Mutating a minibinder against a bacterial cytidylyltransferase

The target is bacterial 2-C-methyl-D-erythritol 4-phosphate cytidylyltransferase.

Target sequence: MVAVHDAVRPFITTSLVELCCTEARDHGGAIVAVPAKDTIKRVDAKGFIQETPKRSTIWQAQTPQIFQRPLLERAYKKAIAEDYFGTDDASLVERIGGKVKVIAGDRRNLKITFPIDLRVAEMILEEGSFDVPK

Starting binder: RIRLSGRLRFPKTQLRPEMLEIFQRAFGLRVHETDDFVEVEMTSDVDFPEEDRPVVRRLFERRLRVVASLFLR

Predicted complex (target, then binder):
């Protein structure tokens, strides 16, 4: 199996990693994700709203993303052959009909990119331990 | 710019080799094997000012604890 994880997501837990491994072994692929809390709008090139997807079906992808190695290799081979560039590895696997299971994660598994993210991370560290309330 | 490095040492009898194989690249680990041990080096290079070093170090140390937990039997 092959795993991808953002180095800037320091709050991933061992239990979520192991669950993600188990689900990927059973289904082909698995990712950690959280349900969207904001309404998502699909917007056209001119800036007009075209659709409001049903929020209950929308998840925001995180890492780890874990795949059976042969499945991921096939997904990359197909994407390269077709000159396709996905936003994550899961999208490549989905494109070839591979199964990718969502594992419910924690919003504290944030990607630390901007200064505000580091302030949030500091608050999480001050809580002492990381438990995942749902 | 903040750069950090840390090392873990595992007796081979206590290592979960499957987890090392799966996660070596995901955690950016350099692996050195000796007769009785596996040494794992993790590095971090992040674009934050020096004043943030204490919190960046605490986050890095948490990543090391996750790696240790995943790789130990």
């Amino acid at each position: 199996m092959v795993a991808v994880h953002d180095a800037v997501r320091p709050f991933i837990t061992t239990s979520l990693v192991e669950l993600c491994c188990t689900e990927a072994r059973d289904h082909g692929g698995a990712i950690v994700a959280v349900p969207a809390k904001d309404t998502i709008k699909r917007v056209d090139a001119k800036g007009f709203i075209q659709e409001t997807p049903k929020r209950s079906t929308i998840w925001q992808a995180q890492t780890p993303q874990i795949f059976q190695r042969p499945l991921l290799e096939r997904a990359y081979k197909k994407a390269i052959a077709e000159d396709y560039f996905g936003t994550d590895d899961a999208s490549l696997v989905e494109r070839i009909g591979g199964k990718v299971k969502v594992i419910a994660g924690d919003r504290r598994n944030l990607k630390i990119t901007f200064p505000i993210d580091l302030r949030v991370a500091e608050m999480i560290l001050e809580e002492g331990s990381f438990d995942v309330p749902k | 710019r903040i750069r950090l490095s840390g090392r873990l040492r595992f007796p081979k009898t206590q290592l979960r080799p499957e987890m090392l194989e799966i996660f070596q690249r995901a955690f950016g680990l350099r692996v050195h094997e000796t007769d009785d041990f596996v040494e794992v080096e993790m590095t971090s290079d992040v674009d934050f000012p020096e004043e943030d070093r204490p919190v960046v170090r605490r986050l890095f140390e948490r990543r090391l604890r996750v790696v240790a937990s995943l790789f130990l039997r």

All structures and binding outcomes here are computed, with no measurements behind them.

The first mutant changes the starting binder, our initial template, from F to W at position 27, V to M at position 55 and V to I at position 56, and the predicted effect on binding is strongly unfavorable. Originally, F27 in helix 1 rests on target H5, while in helix 2, V55 touches target L118 and E122 and V56 touches L118. The mutant cannot be placed reliably on the target, so its contacts explain nothing. The template stays.

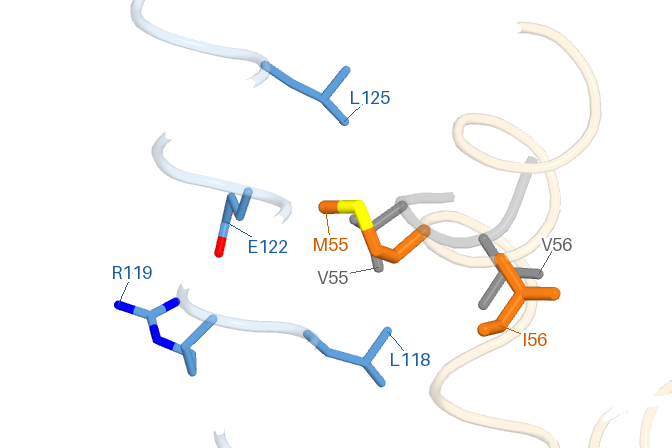
V to M at position 55 and V to I at position 56 near target L118, R119, E122 and L125, with old side chains gray, new ones orange and target residues blue. The close-ups each come from a single predicted structure, whose polar contacts are dashed; the text goes by what most predictions agree on, which may be fewer bonds.

Relative to the template, V to W at position 56 gives a better predicted binder. Valine reaches only target L118, whereas tryptophan also covers V8 and I112. Its broad ring probably fills a hydrophobic patch that valine leaves exposed. Elsewhere, binder I22 gains a backbone hydrogen bond with target A3, and binder R58 loses its bond to target L125. This mutant becomes the template.

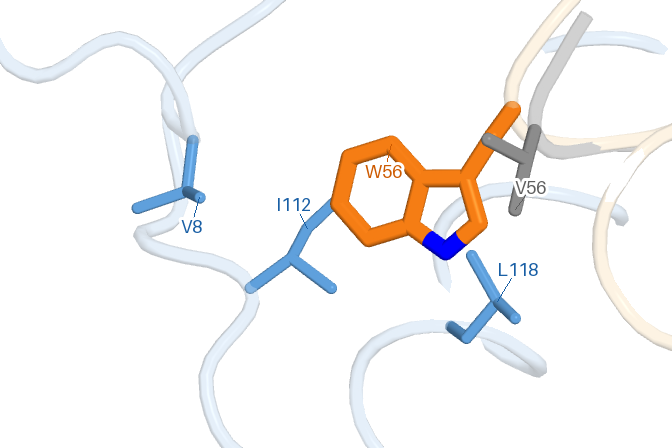
V to W at position 56, with target V8, I112 and L118.

A quick look at S to L at position 44, E to K at position 51 and R to M at position 63: together they are expected to help binding. In strand 3, L44 reaches target A7, where serine had no steady contact. In helix 2, position 51 stays out of contact, and M63 lies on target A7 and P10 as arginine did. Uncharged, greasy side chains plausibly suit that nonpolar loop, though no single mutation can take the credit. All three enter the template.

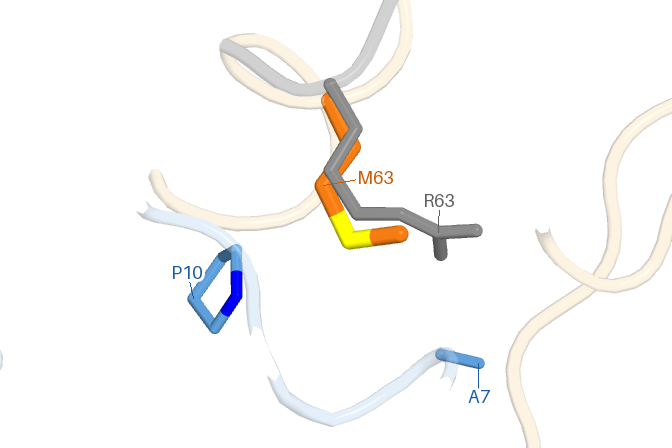
R to M at position 63, with target A7 and P10.

When F to V at position 27 is evaluated, the prediction is unfavorable. The phenylalanine lies against target H5 and I12, while valine only grazes H5 and A7. A short, branched side chain apparently cannot span the gap that the ring fills, and F27 stays.

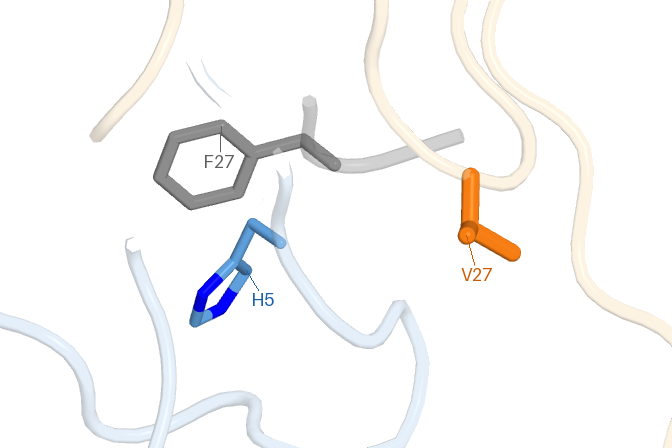
F to V at position 27 near target H5, with the old binder laid onto the new pose.

Compared with the template, I to M at position 22 gives a roughly equivalent predicted binder. This helix 1 residue keeps its backbone hydrogen bond with target A3 and extends its packing from M1 and C21 to V2, A3 and I66. However, binder F23 loses target C21 and binder F27 loses target I12, which may cancel the gain. The template is unchanged.

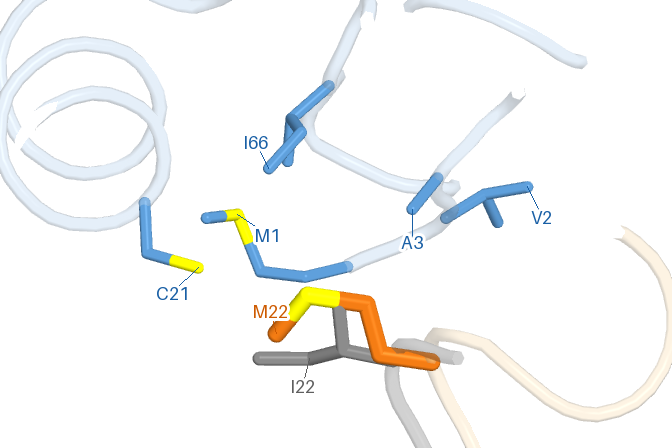
I to M at position 22, with target M1, V2, A3, C21 and I66.

I to L at position 22, paired with F to W at position 27, looks neutral for predicted binding. L22 trades target C21 for V2, A3 and I66, and W27 holds target H5 but not I12. Neither is adopted. Since W27 is tolerated here, the first mutant's result may owe more to its helix 2 mutations, although the template has since changed.

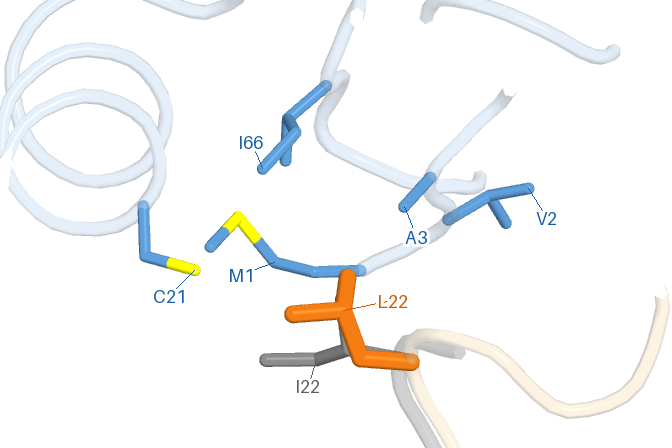
I to L at position 22, with target M1, V2, A3, C21 and I66.

For R to H at position 58, the computed effect on binding is neutral. Both side chains lean from helix 2 onto target L125, which suggests that this contact does not need arginine's length or charge. The template keeps R58.

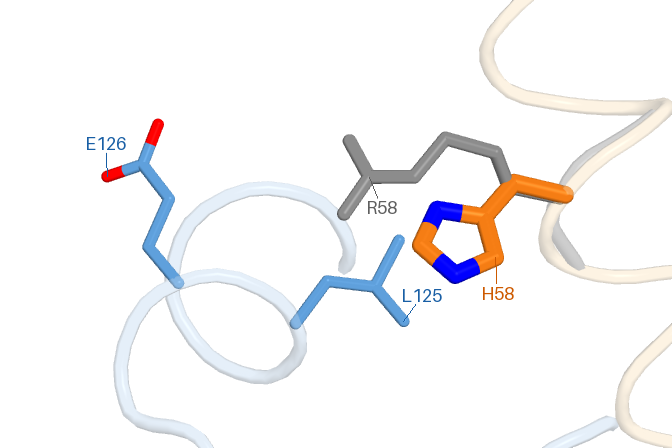
R to H at position 58, with target L125 and E126.

Against the template, D to E at position 52 with R to Y at position 58 makes a poorer predicted binder. E52, in helix 2, keeps the contact with target L118 and adds a salt bridge to R119, and Y58 still meets target L125. Nearby, binder L59 loses target A121. The contacts give no clear cause, but they show that a new salt bridge does not guarantee a gain. Both mutations are dropped.

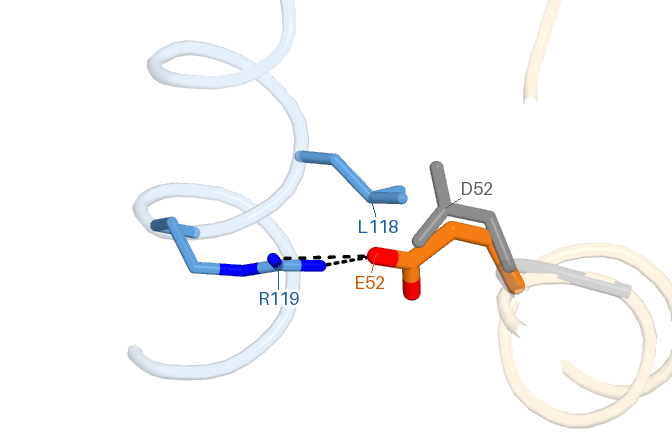
D to E at position 52, with target L118 and R119.

R to Y at position 58, now with L to I at position 59, seems to hurt predicted binding. Y58 only brushes target L125. In helix 2, L59 nestles among target P10, F11, A121 and L125, but isoleucine retains only P10. Branching closer to the backbone probably fits this pocket less well, though Y58 may share the blame. Neither is kept.

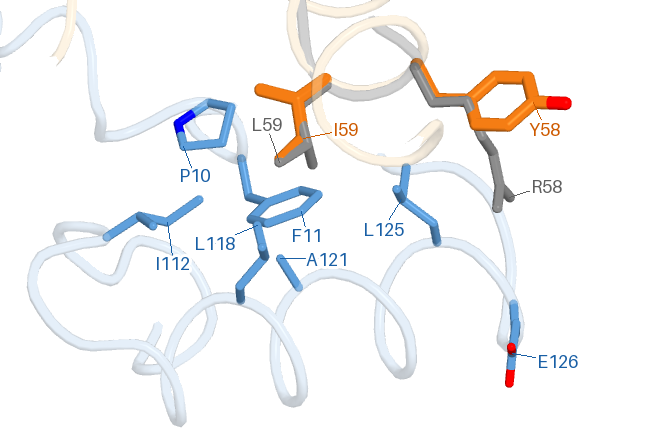
L to I at position 59 and R to Y at position 58, with target P10, F11, A121 and L125 among the residues shown.

F to R at position 23 and R to V at position 65 are evaluated together, and the prediction is strongly unfavorable. F23, in helix 1, covers target A3, V17 and C21. Arginine gives up that packing, touches target V2, forms backbone bonds with A3 and H5, and sits near the like charge of R69. In helix 2, V65 settles on target V132 and K134, where arginine only skimmed V132 and P133. Replacing a hydrophobic anchor with a charge is the likelier problem, and the template stands.

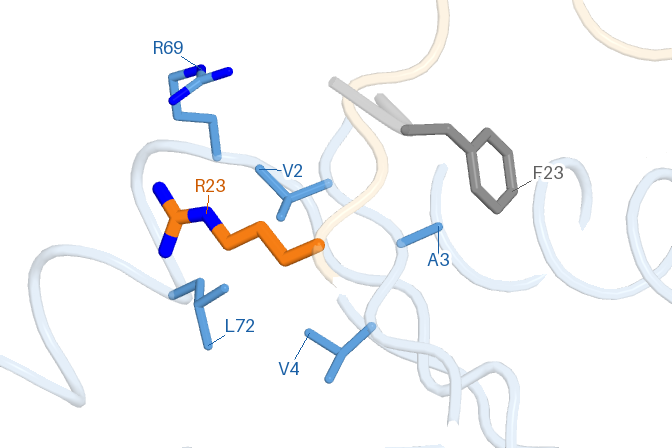
F to R at position 23 near target V2, A3, V4 and R69, with the old binder laid onto the new pose.

Relative to the template, W to V at position 56 with M to Q at position 63 is predicted to bind less well. V56 keeps target L118 but loses V8 and I112. Q63 exchanges packing on target A7 and P10 for a hydrogen bond to the A7 backbone. One polar bond apparently cannot repay the lost hydrophobic cover, so W56 and M63 stay.

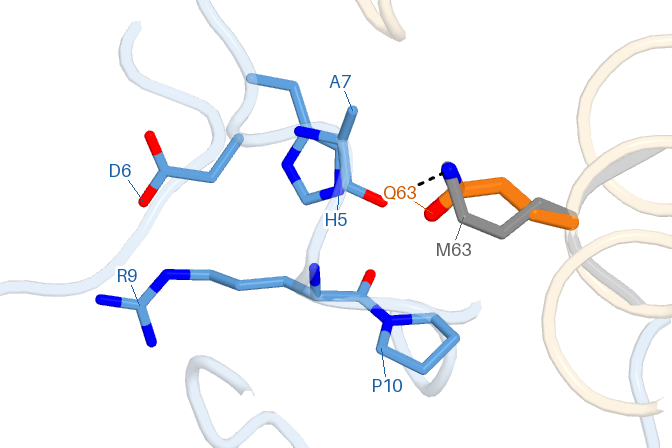
M to Q at position 63, with target H5, D6, A7, R9 and P10.

A quick look at I to A at position 22 with G to N at position 28: the pair is expected to help binding. A22 loses target C21 but keeps M1 and the backbone bond with A3, while loop position 28 has no steady contact before or after. Binder F23 regains target I66, and binder A26 gains target A3 and H5. Alanine may let helix 1 settle closer, but a contribution from N28 cannot be excluded. Both join the template.

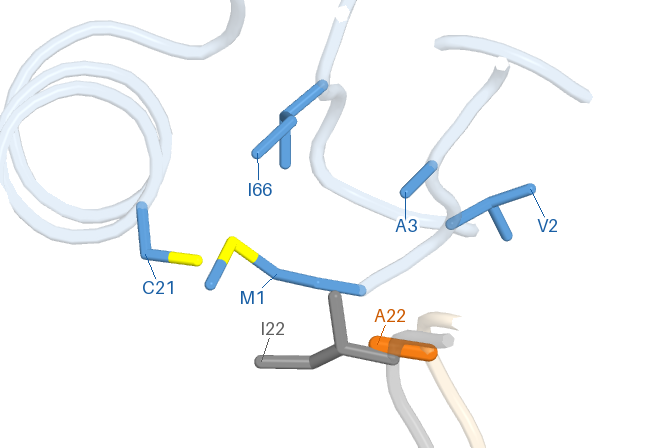
I to A at position 22, with target M1, V2, A3, C21 and I66.

For L to S at position 44 with W to V at position 56, the computed verdict is unfavorable. S44 lets go of target A7, as does binder M63. V56 loses target V8 and I112 and hardly reaches L118. This fits the earlier evidence for tryptophan, though it does not isolate the value of L44. The template keeps both residues.

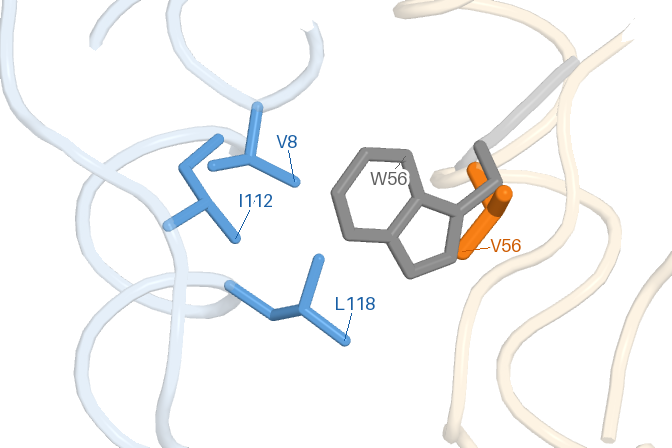
W to V at position 56, with target V8, I112 and L118.

Compared with the template, F to W at position 23, W to L at position 56 and R to I at position 62 make a much poorer predicted binder. W23 keeps target A3 and V17 but swaps C21 and I66 for H5 and P64. L56 reaches only target L118. In helix 2, R62 lies on target F11 and F130 and hydrogen bonds to the P10 backbone. Isoleucine cannot form that side-chain bond and touches F130 and V132. With three sites disturbed, the cause cannot be singled out, and all are rejected.

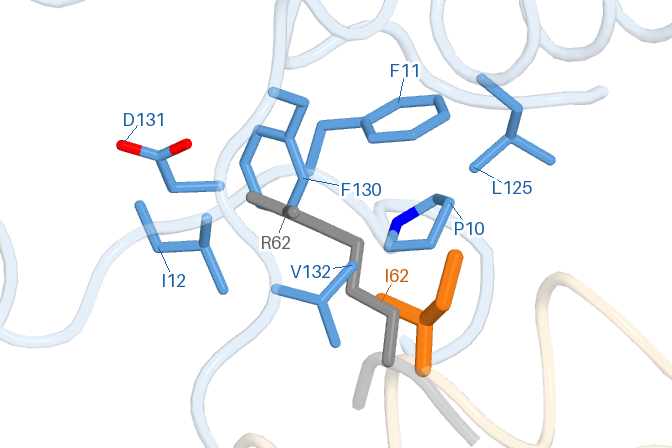
R to I at position 62, with target P10, F11, F130 and V132 among the residues shown.

T to S at position 13 with D to Y at position 52 looks harmful to predicted binding. Loop position 13 has no steady contact either way. Y52 adds target P115 to the existing L118 contact, while binder F48 shifts from target I112 to P115. The ring may displace its neighbor, but the contacts do not settle the cause. The template stays.

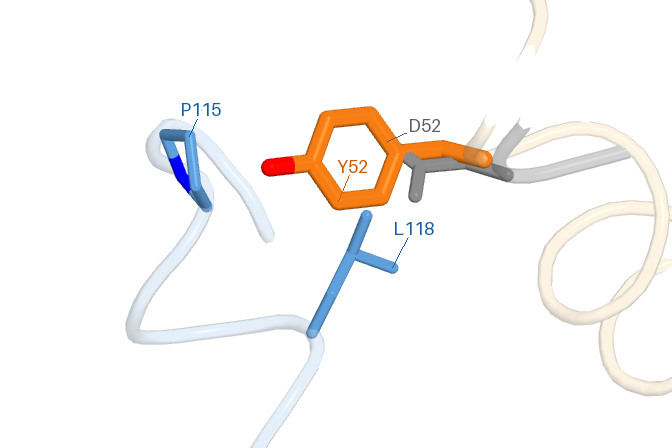
D to Y at position 52, with target P115 and L118.

When D to E at position 45 is evaluated, the prediction is neutral. This strand 3 residue keeps its charge and makes no steady target contact in either form, so little change is unsurprising. D45 is retained.

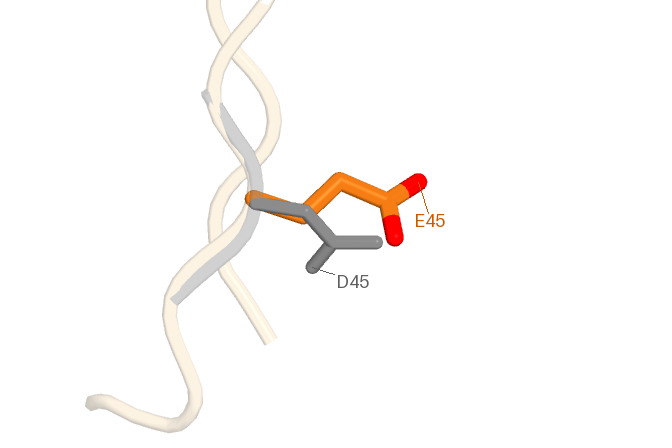
D to E at position 45, with no target residue close enough to draw.

Against the template, V to P at position 31 with R to N at position 73 gives about the same predicted binding. Neither the strand 2 site nor the chain's terminal residue holds a target contact, before or after. Proline often disrupts strands, but no cost is evident here. Neither mutation is adopted.

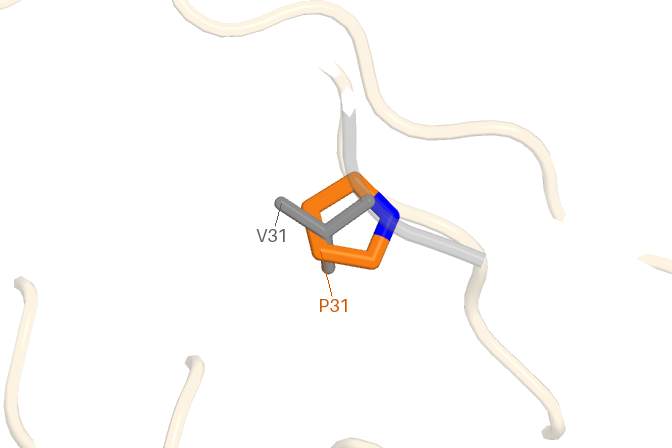
V to P at position 31, with no target residue close enough to draw.

R to D at position 16 with F to I at position 48 is expected to hurt binding. Both are loop positions. D16 loses arginine's salt bridge to target E18, and I48 loses all of the ring's packing on target I112, T113, F114 and L118. Either loss could explain the result, and both mutations are discarded.

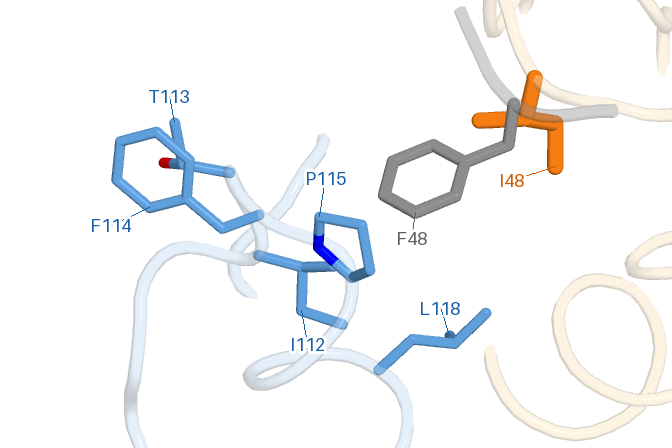
F to I at position 48, with target I112, T113, F114, P115 and L118.

The best design is therefore the current template, which is predicted to bind far better than the start, with a confidently modelled interface. It carries I to A at position 22, G to N at position 28, S to L at position 44, E to K at position 51, V to W at position 56 and R to M at position 63.

Final binder: RIRLSGRLRFPKTQLRPEMLEAFQRAFNLRVHETDDFVEVEMTLDVDFPEKDRPVWRRLFERMLRVVASLFLR

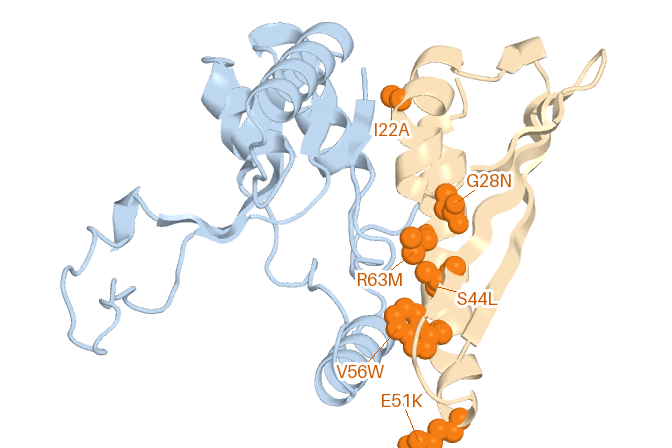
The final complex, with the target pale blue, the binder pale orange and side chains that differ from the start as orange spheres.

For this target, the predictions favor well-fitted hydrophobic side chains. Single mutations give the clearest evidence, supporting tryptophan at binder position 56, over target V8, I112 and L118, and an aromatic ring at position 27, against target H5. Combined mutations support binder F23 on target A3, V17, C21 and I66, binder F48 on the target's I112 to F114 loop, and binder L59 among target P10, F11, A121 and L125. Nonpolar L44 and M63 suit the area around target A7. Position 22 needs no bulk, since alanine preserves its backbone bond with target A3.

Among the binder's polar residues, the predictions favor keeping R62 for the target P10 backbone and R16 for target E18, though neither is tested alone. They argue against shrinking positions 27 and 56 and, less directly, against a positive charge at 23, isoleucine at 48 or 59, tyrosine at 58 and larger residues at 52. Extra contacts alone do not ensure better predicted binding, especially when neighboring residues lose theirs.